Side-chain replacements in a nanobody designed against a polyhydroxyalkanoic acid system protein

The target is a polyhydroxyalkanoic acid system protein, or possibly one domain of it, from an unclassified Oleiphilus.

Target sequence: MSAIRIERTHNRGLDAAKQEAESLAEDLTEKFGLKYGWQGETLAFKGSGAKGEIHCASDSIALTLELSFVLRPFKTRIEQEVHKYLDAFAAK

Starting binder, numbered sequentially rather than by an antibody scheme: EVQLVESGGGLVQAGGSLRLSCVASGISIGGVIMAWYRQPPGNERDWVATIFDDLTSYADSVKGRFTVSRDNAKNTLYLQMNSLEPEDTATYYCWDLRHQIWGQGTLVTVSS

The predicted pose of the binder on its target:
């Protein structure tokens, strides 16, 4: 089980969700050596440490993250950090 | 330029200990994800250990015997190897996940 799938509902709107997705992608890029780009409302990222997507909607934000072998032992820690990020976003 | 230089390898008797060092230049090792790998003679590189912030993970074959740590002030990653066995004989490499950079390796030979 190398994949992380997290979804949150929110009432912040699409633009705020896209801003949050980009902020999270920048943090992941620095930590895991990733590159990212937008495809409509979906931010896709990949690199040596992980790959995945963040799907943004006006009332939801969903992350799928597949971890490389080196990071799989730390799945729970990474899940916890993503939950914190998305919980903070949804509470605004 | 990012560079990793391993040292501390050598010949040691079974049951002995060694500490390997990996000195980084061109990057700060604080907050980055780093790992140790080893390549036994005639074999592929095998994962040994990873350090991620305050967390560490080890291959089953080395758990309880090896400890990875880092010293941010010296920009150095360490691998403390205890209770060495002949099966631990390999060239040991440090690796930086973000830049996908390897060091040159340091040879560890464990004699019976």
């Amino acid at each position: 089980m190398s994949a992380i799938r997290i979804e949150r509902t929110h009432n912040r709107g699409l633009d705020a969700a896209k801003q949050e997705a980009e902020s999270l992608a920048e943090d992941l890029t620095e930590k895991f050596g990733l590159k990212y780009g937008w495809q409509g409302e979906t931010l896709a990222f990949k690199g040596s440490g992980a790959k995945g997507e963040i799907h943004c909607a006006s009332d939801s934000i969903a992350l799928t993250l597949e971890l490389s072998f080196v990071l799989r032992p730390f799945k729970t820690r990474i899940e916890q950090e993503v939950h914190k990020y998305l919980d903070a976003f949804a509470a605004k | 330029e990012v560079q990793l230089v391993e040292s501390g390898g050598g010949l040691v008797q079974a049951g002995g200990s060694l500490r390997l060092s990996c000195v980084a230049s061109g990057i700060s090792i604080g907050g980055v994800i780093m790992a140790w790998y080893r390549q036994p003679p005639g074999n592929e590189r095998d994962w040994v250990a990873t350090i991620f912030d305050d967390l560490t993970s080890y291959a089953d074959s080395v758990k309880g015997r090896f400890t990875v740590s880092r010293d941010n002030a010296k920009n150095t990653l360490y691998l403390q190897m205890n209770s060495l066995e002949p099966e631990d004989t390999a060239t040991y490499y440090c690796w930086d996940l973000r830049h996908q950079i390897w060091g040159q390796g340091t040879l560890v030979t464990v004699s019976s």

All structures and changes in binding are computed predictions, and none has been confirmed by measurement.

Variant 1. Phe52→Met alters a residue in the binder's CDR2 loop that rests against target Lys31, Phe32, Phe74 and Ile78. Taken on its own, the replacement is predicted to favor binding. Met52 gives up target Phe32 but reaches Arg77 and keeps the other contacts. A flexible hydrophobic chain may fit this site better than a rigid ring. This variant becomes the parent, the design on which subsequent replacements are made.

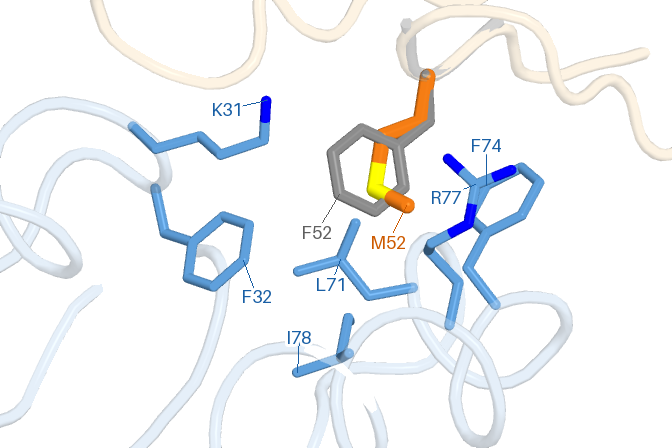
Phe52→Met among target Lys31, Phe32, Phe74, Arg77 and Ile78, with the old side chain gray, the new one orange and target residues blue. The close-ups each come from a single predicted structure, whose polar contacts are dashed; the text follows the consensus of the predictions, so the two can differ.

Variant 2. Leu97→Ile changes a CDR3 residue that touches target Ser48, Gly49 and Leu71 and hydrogen-bonds to Ser48 through its backbone. The computed effect on binding is unfavorable. Ile97 keeps the hydrogen bond but no longer packs against Ser48, and binder Trp95 loses target Val70. Branching nearer the backbone may disturb how the loop sits. Leu97 stays.

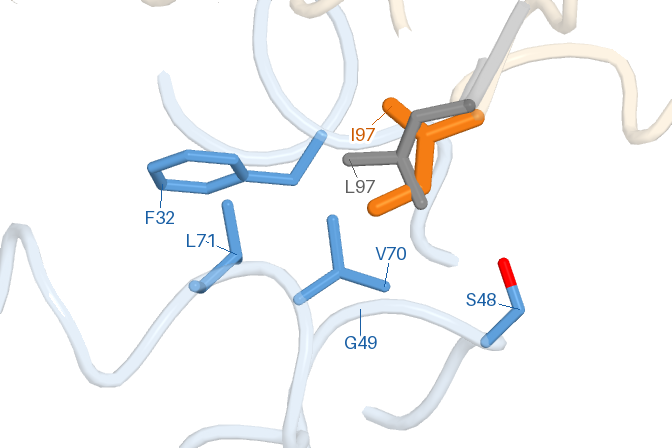
Leu97→Ile beside target Ser48, Gly49, Val70 and Leu71.

Variant 3. Leu55→Ile concerns a CDR2 side chain lying against target Phe74 and Arg77. The binder's predicted hold on the target becomes much looser. The variant cannot be placed reliably on the target, so its contacts are unknown. Because the two residues are isomers, shape is the likely difficulty, and the parent is kept.

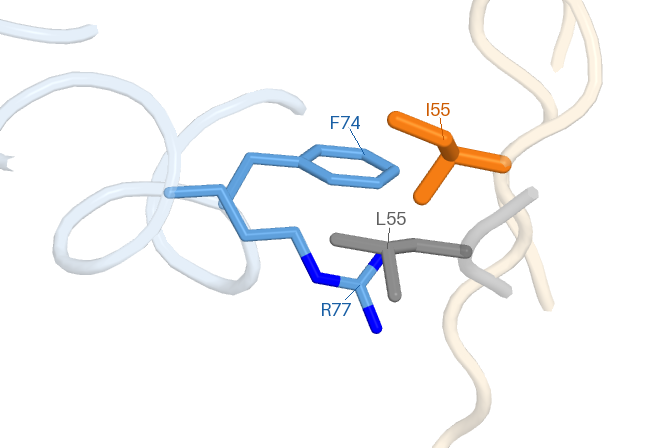
Leu55→Ile beside target Phe74 and Arg77.

Variant 4. Ser57→Met lengthens a small CDR2 residue that meets target Pro73 and Phe74. In short, far weaker binding is expected. No dependable complex emerges, possibly because this target loop lies too close to admit a long side chain. Ser57 is retained.

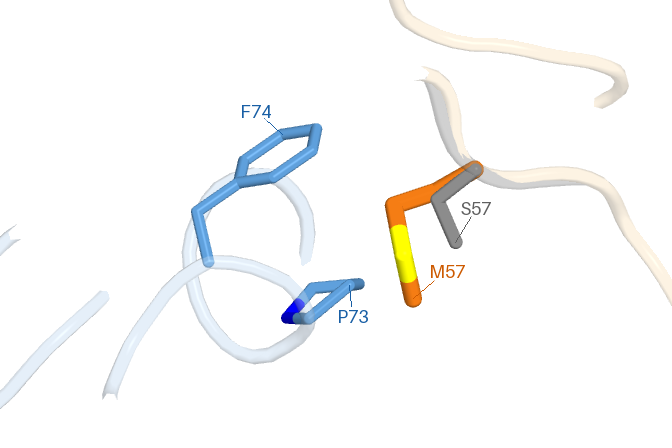
Ser57→Met laid onto the parent's pose, next to target Pro73 and Phe74.

Variant 5. Met52→Pro + Leu97→Asn changes both the CDR2 contact with target Lys31, Phe74, Arg77 and Ile78 and the CDR3 contact with target Ser48, Gly49 and Leu71. The predicted verdict is a large loss. The binding arrangement becomes uncertain. Proline constrains the backbone and asparagine brings a polar group to a hydrophobic site, so either could be responsible. Neither is carried forward.

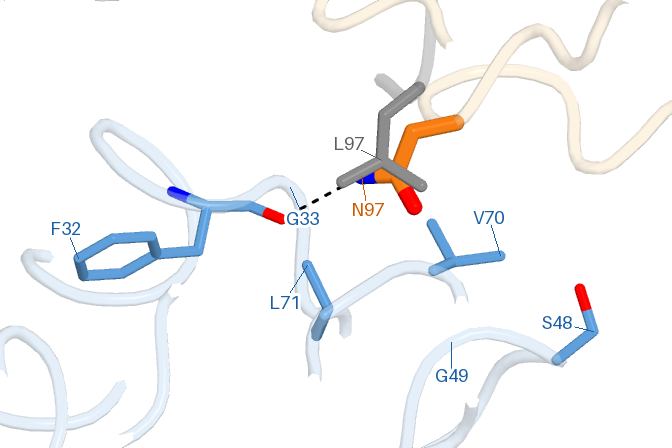
Leu97→Asn, one replacement of the pair, near target Phe32, Ser48, Gly49, Val70 and Leu71.

Variant 6. Thr50→Asn affects a CDR2 residue that touches target Phe74 in the parent. By itself, it appears in the model to disfavor binding strongly. No trustworthy pose is found. Threonine's compact shape and methyl group may suit the aromatic ring better than an amide does, and Thr50 stays.

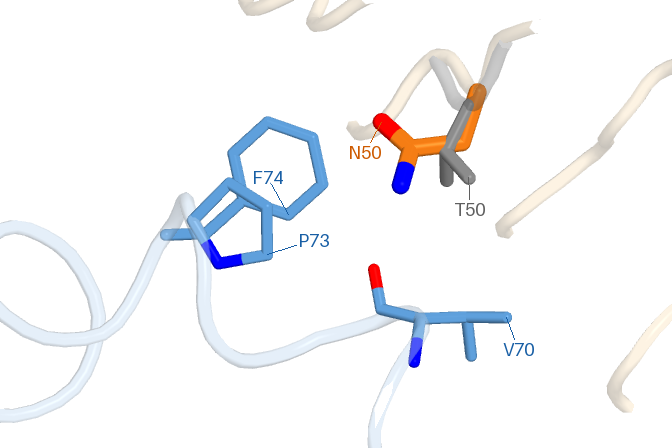
Thr50→Asn superimposed on the parent's pose, near target Val70, Pro73 and Phe74.

Variant 7. Ile33→Trp enlarges a CDR1 residue nestled against target Lys31, Phe32 and Leu71. Its predicted effect on binding is highly unfavorable. The binder's position on the target is no longer well defined, plausibly because the indole ring is too large for the space. The parent is unchanged.

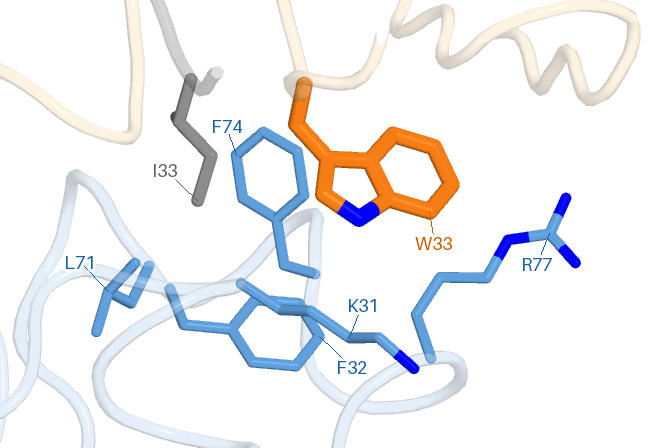
Ile33→Trp near target Lys31, Phe32 and Leu71.

Variant 8. Leu97→Phe puts a ring at the CDR3 position touching target Ser48, Gly49 and Leu71. The modelled hold on the target is looser. Phe97 keeps Gly49 and Leu71 and gains Val70, but loses Ser48, including the backbone hydrogen bond. Binder Trp47 also gains target Val70, while binder Met52, Trp95 and Arg98 lose target Lys31, Val70 and Gly33, respectively. The ring seems to fit only by shifting its neighbors, and Leu97 is kept.

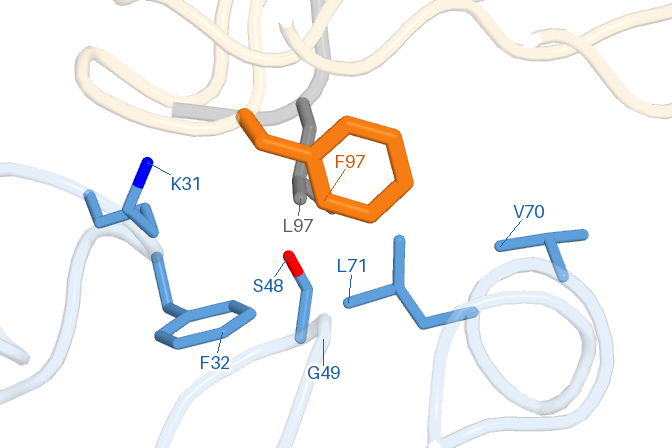
Leu97→Phe among target Phe32, Ser48, Gly49, Val70 and Leu71.

Variant 9. Ile33→Phe places a different aromatic residue at the CDR1 contact with target Lys31, Phe32 and Leu71. Put briefly, binding is predicted to be much worse. As with tryptophan, no reliable complex results, suggesting that even a single ring crowds this site. The replacement is dropped.

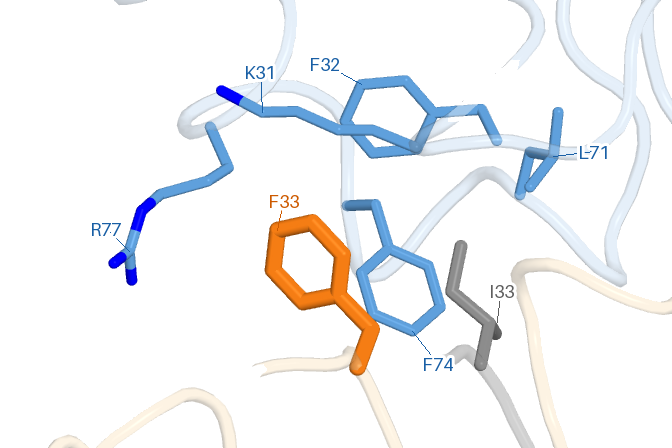
Ile33→Phe near target Lys31, Phe32 and Leu71.

Variant 10. Ile33→Val + Arg98→Lys shortens that same CDR1 residue and exchanges a CDR3 arginine that touches target Glu30 and Gly33 and hydrogen-bonds to the Glu30 backbone. The computed verdict is a gain. Val33 keeps target Phe32 and Leu71 but releases Lys31, while Lys98 keeps the packing and trades the hydrogen bond for a salt bridge with Glu30. Elsewhere, binder Met52 gains target Phe32, binder Leu97 gains target Val70, and binder Gln100 hydrogen-bonds to target Ser48. Closer seating and charge pairing may both help, although their contributions cannot be separated. This variant is the new parent.

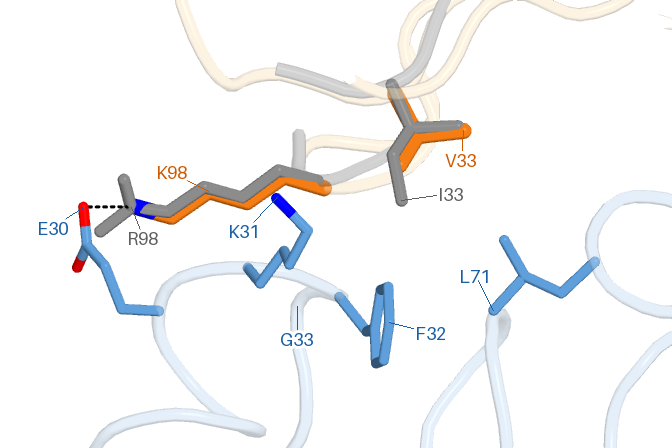
Ile33→Val + Arg98→Lys with target Glu30, Lys31, Phe32, Gly33 and Leu71.

Variant 11. Leu97→Met changes a CDR3 residue that now touches target Phe32, Ser48, Gly49, Val70 and Leu71, with its backbone bonded to Ser48. Taken alone, it is predicted to be roughly binding-neutral. Met97 keeps every partner except Ser48, which also loses its hydrogen bond to binder Gln100. A pliable chain may preserve the hydrophobic fit better than isoleucine or phenylalanine, and the Ser48 bonds seem dispensable here. The parent stands.

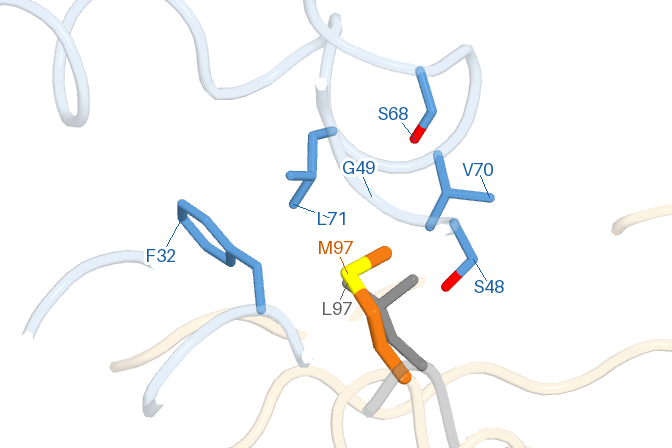
Leu97→Met among target Phe32, Ser48, Gly49, Val70 and Leu71.

Variant 12. Thr56→Asp adds a charge at a CDR2 position that only grazes target Phe74. The computed effect on binding is essentially null. Asp56 is equally peripheral, which probably explains the indifference, and Thr56 is retained.

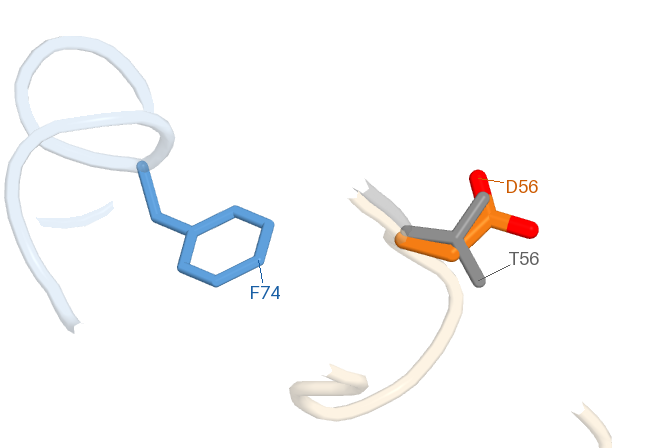
Thr56→Asp near target Phe74.

Variant 13. Asp54→Arg + Leu55→Val alters adjacent CDR2 residues, the first salt-bridged to target Arg77 and the second resting on target Phe74 and Arg77. The predicted hold is far looser. Val55 still touches both partners, but Arg54 makes no lasting contact. Exchanging an attraction for a like charge near Arg77 is a plausible cause, though this pair alone cannot establish it. Both are discarded.

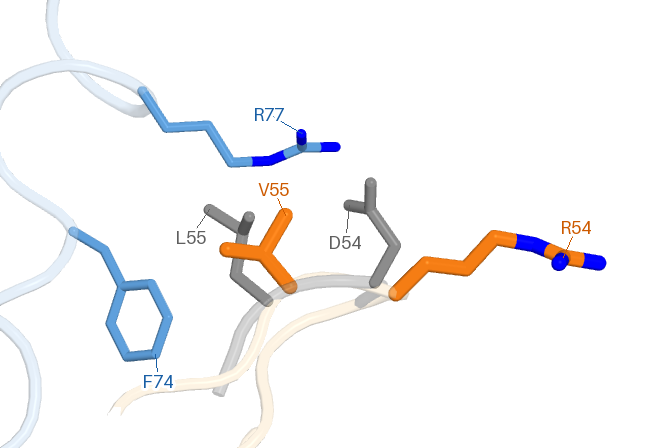
Asp54→Arg + Leu55→Val beside target Phe74 and Arg77.

Variant 14. Thr50→Leu + Asp54→Glu enlarges two CDR2 residues, one touching target Val70 and Phe74 and the other paired with target Arg77. In brief, much poorer binding is expected. The model settles on no convincing pose. Leucine may crowd position 50, or the longer acid may misplace its charge, and the two effects cannot be told apart. The parent is kept.

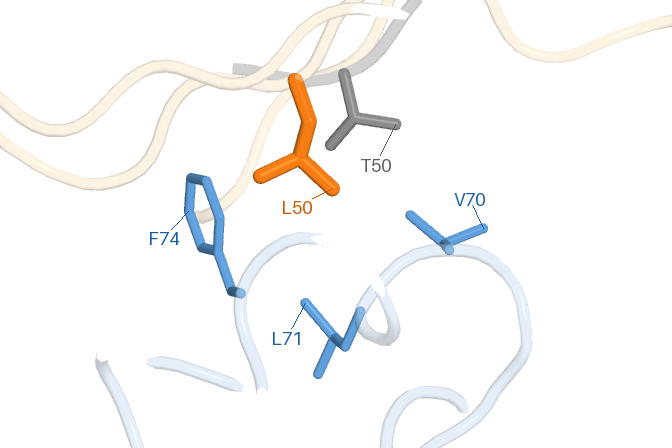
Thr50→Leu, one of the two replacements, near target Val70, Leu71 and Phe74.

Variant 15. Thr56→Tyr + Trp95→Arg changes the CDR2 residue at the fringe of target Phe74 and the CDR3 ring lying on target Val70. The modelled verdict is a heavy loss. Tyr56 remains marginal, Arg95 finds no stable partner, and binder Leu97 also loses Val70. Replacing a hydrophobic ring with a charge is the likelier cause, although it is not tested alone. Neither replacement is kept.

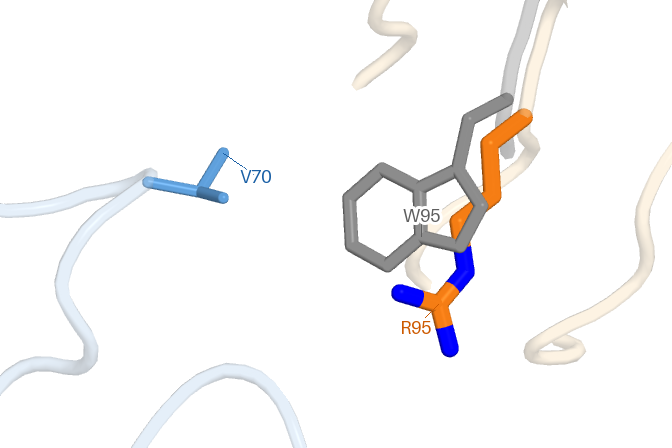
Trp95→Arg, one member of the pair, near target Val70.

Variant 16. Leu55→Asp + Ser57→Val changes the CDR2 residues touching target Phe74 and Arg77, and target Pro73 and Phe74, respectively. Taken together, they appear in the model to disfavor binding. Val57 keeps its partners, and Asp55 still touches Phe74. Binder Asp55 and Asp53 gain salt bridges to target Arg77, while binder Asp54 loses its own. The rearranged charges may not make up for leucine's hydrophobic surface, though Val57 could also contribute. The parent remains.

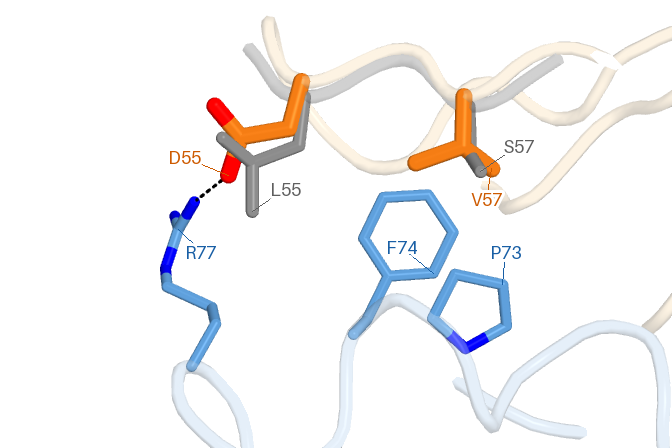
Leu55→Asp + Ser57→Val beside target Pro73, Phe74 and Arg77.

Variant 17. Leu55→Val, now alone, shortens the CDR2 contact with target Phe74 and Arg77. Its predicted effect on binding is unfavorable. Val55 reaches only Phe74. Together with the isoleucine result, this suggests that both leucine's reach and its branching away from the backbone matter. The loss is smaller than in variant 13, which implicates Asp54→Arg there as well. Leu55 stays.

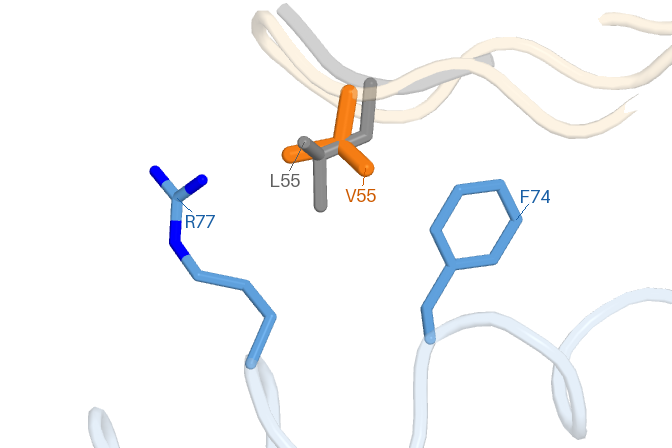
Leu55→Val beside target Phe74 and Arg77.

Variant 18. Val32→Leu enlarges a CDR1 residue with no persistent target contact. The computed hold on the target is tighter. Leu32 also stays clear of the target, but the backbone of neighboring binder Gly31 now hydrogen-bonds to target Lys31. The benefit is probably indirect, perhaps through a change in the loop's shape. The replacement is kept.

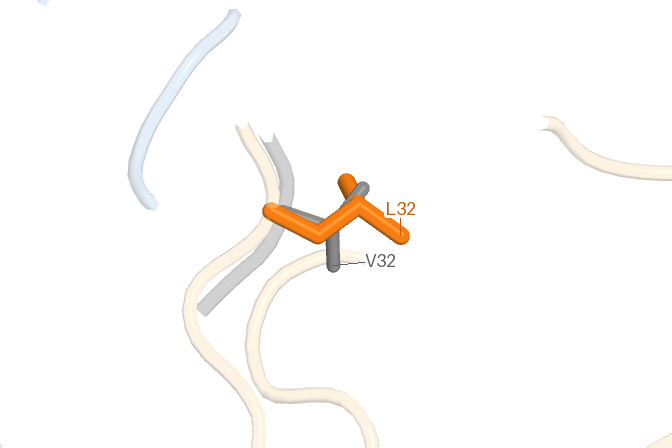
Val32→Leu, with no target residue near enough to be drawn.

The best design is variant 18, which carries Val32→Leu + Ile33→Val + Phe52→Met + Arg98→Lys. It is predicted to bind far better than the starting design, and its interface is modelled with confidence.

Final sequence: EVQLVESGGGLVQAGGSLRLSCVASGISIGGLVMAWYRQPPGNERDWVATIMDDLTSYADSVKGRFTVSRDNAKNTLYLQMNSLEPEDTATYYCWDLKHQIWGQGTLVTVSS

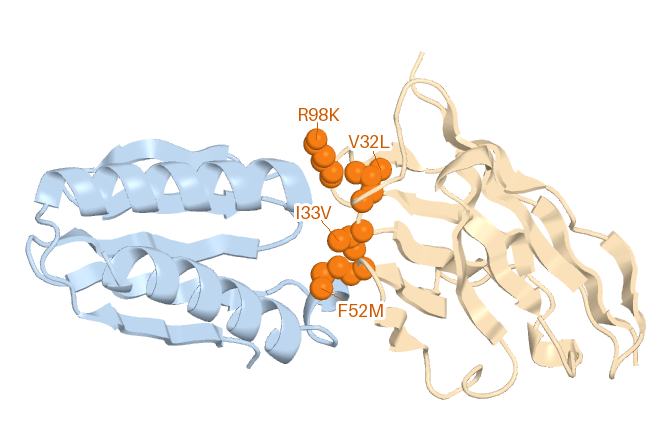
The final complex, with the target pale blue, the binder pale orange and side chains that differ from the start shown as orange spheres.

The predictions favor a close, nonpolar fit to target Phe32, Val70, Leu71, Phe74 and Ile78. On the binder, this means a small aliphatic residue at 33, flexible methionine at 52, leucine at 55, and leucine or methionine at 97. Compact Thr50 and Ser57 lie against target Phe74, and Trp95 covers target Val70. Framework Trp47 rests on target Phe69 but is never varied.

Around this core, the favored design pairs opposite charges: binder Asp53 with target Lys31, binder Asp54 with target Arg77, and binder Lys98 with target Glu30. Binder Gly31 and Gln100 add hydrogen bonds to target Lys31 and Ser48. Outside the main contacts, binder position 56 tolerates aspartate, and leucine is favored over valine at 32.

The predictions argue against aromatic rings at binder positions 33 and 97, branching next to the backbone at 55 and 97, asparagine at 50, a long side chain at 57 and a positive charge at 54. Proline at 52, leucine at 50, glutamate at 54, aspartate at 55, arginine at 95 and asparagine at 97 also warrant caution, although each appears only in a pair predicted to weaken binding.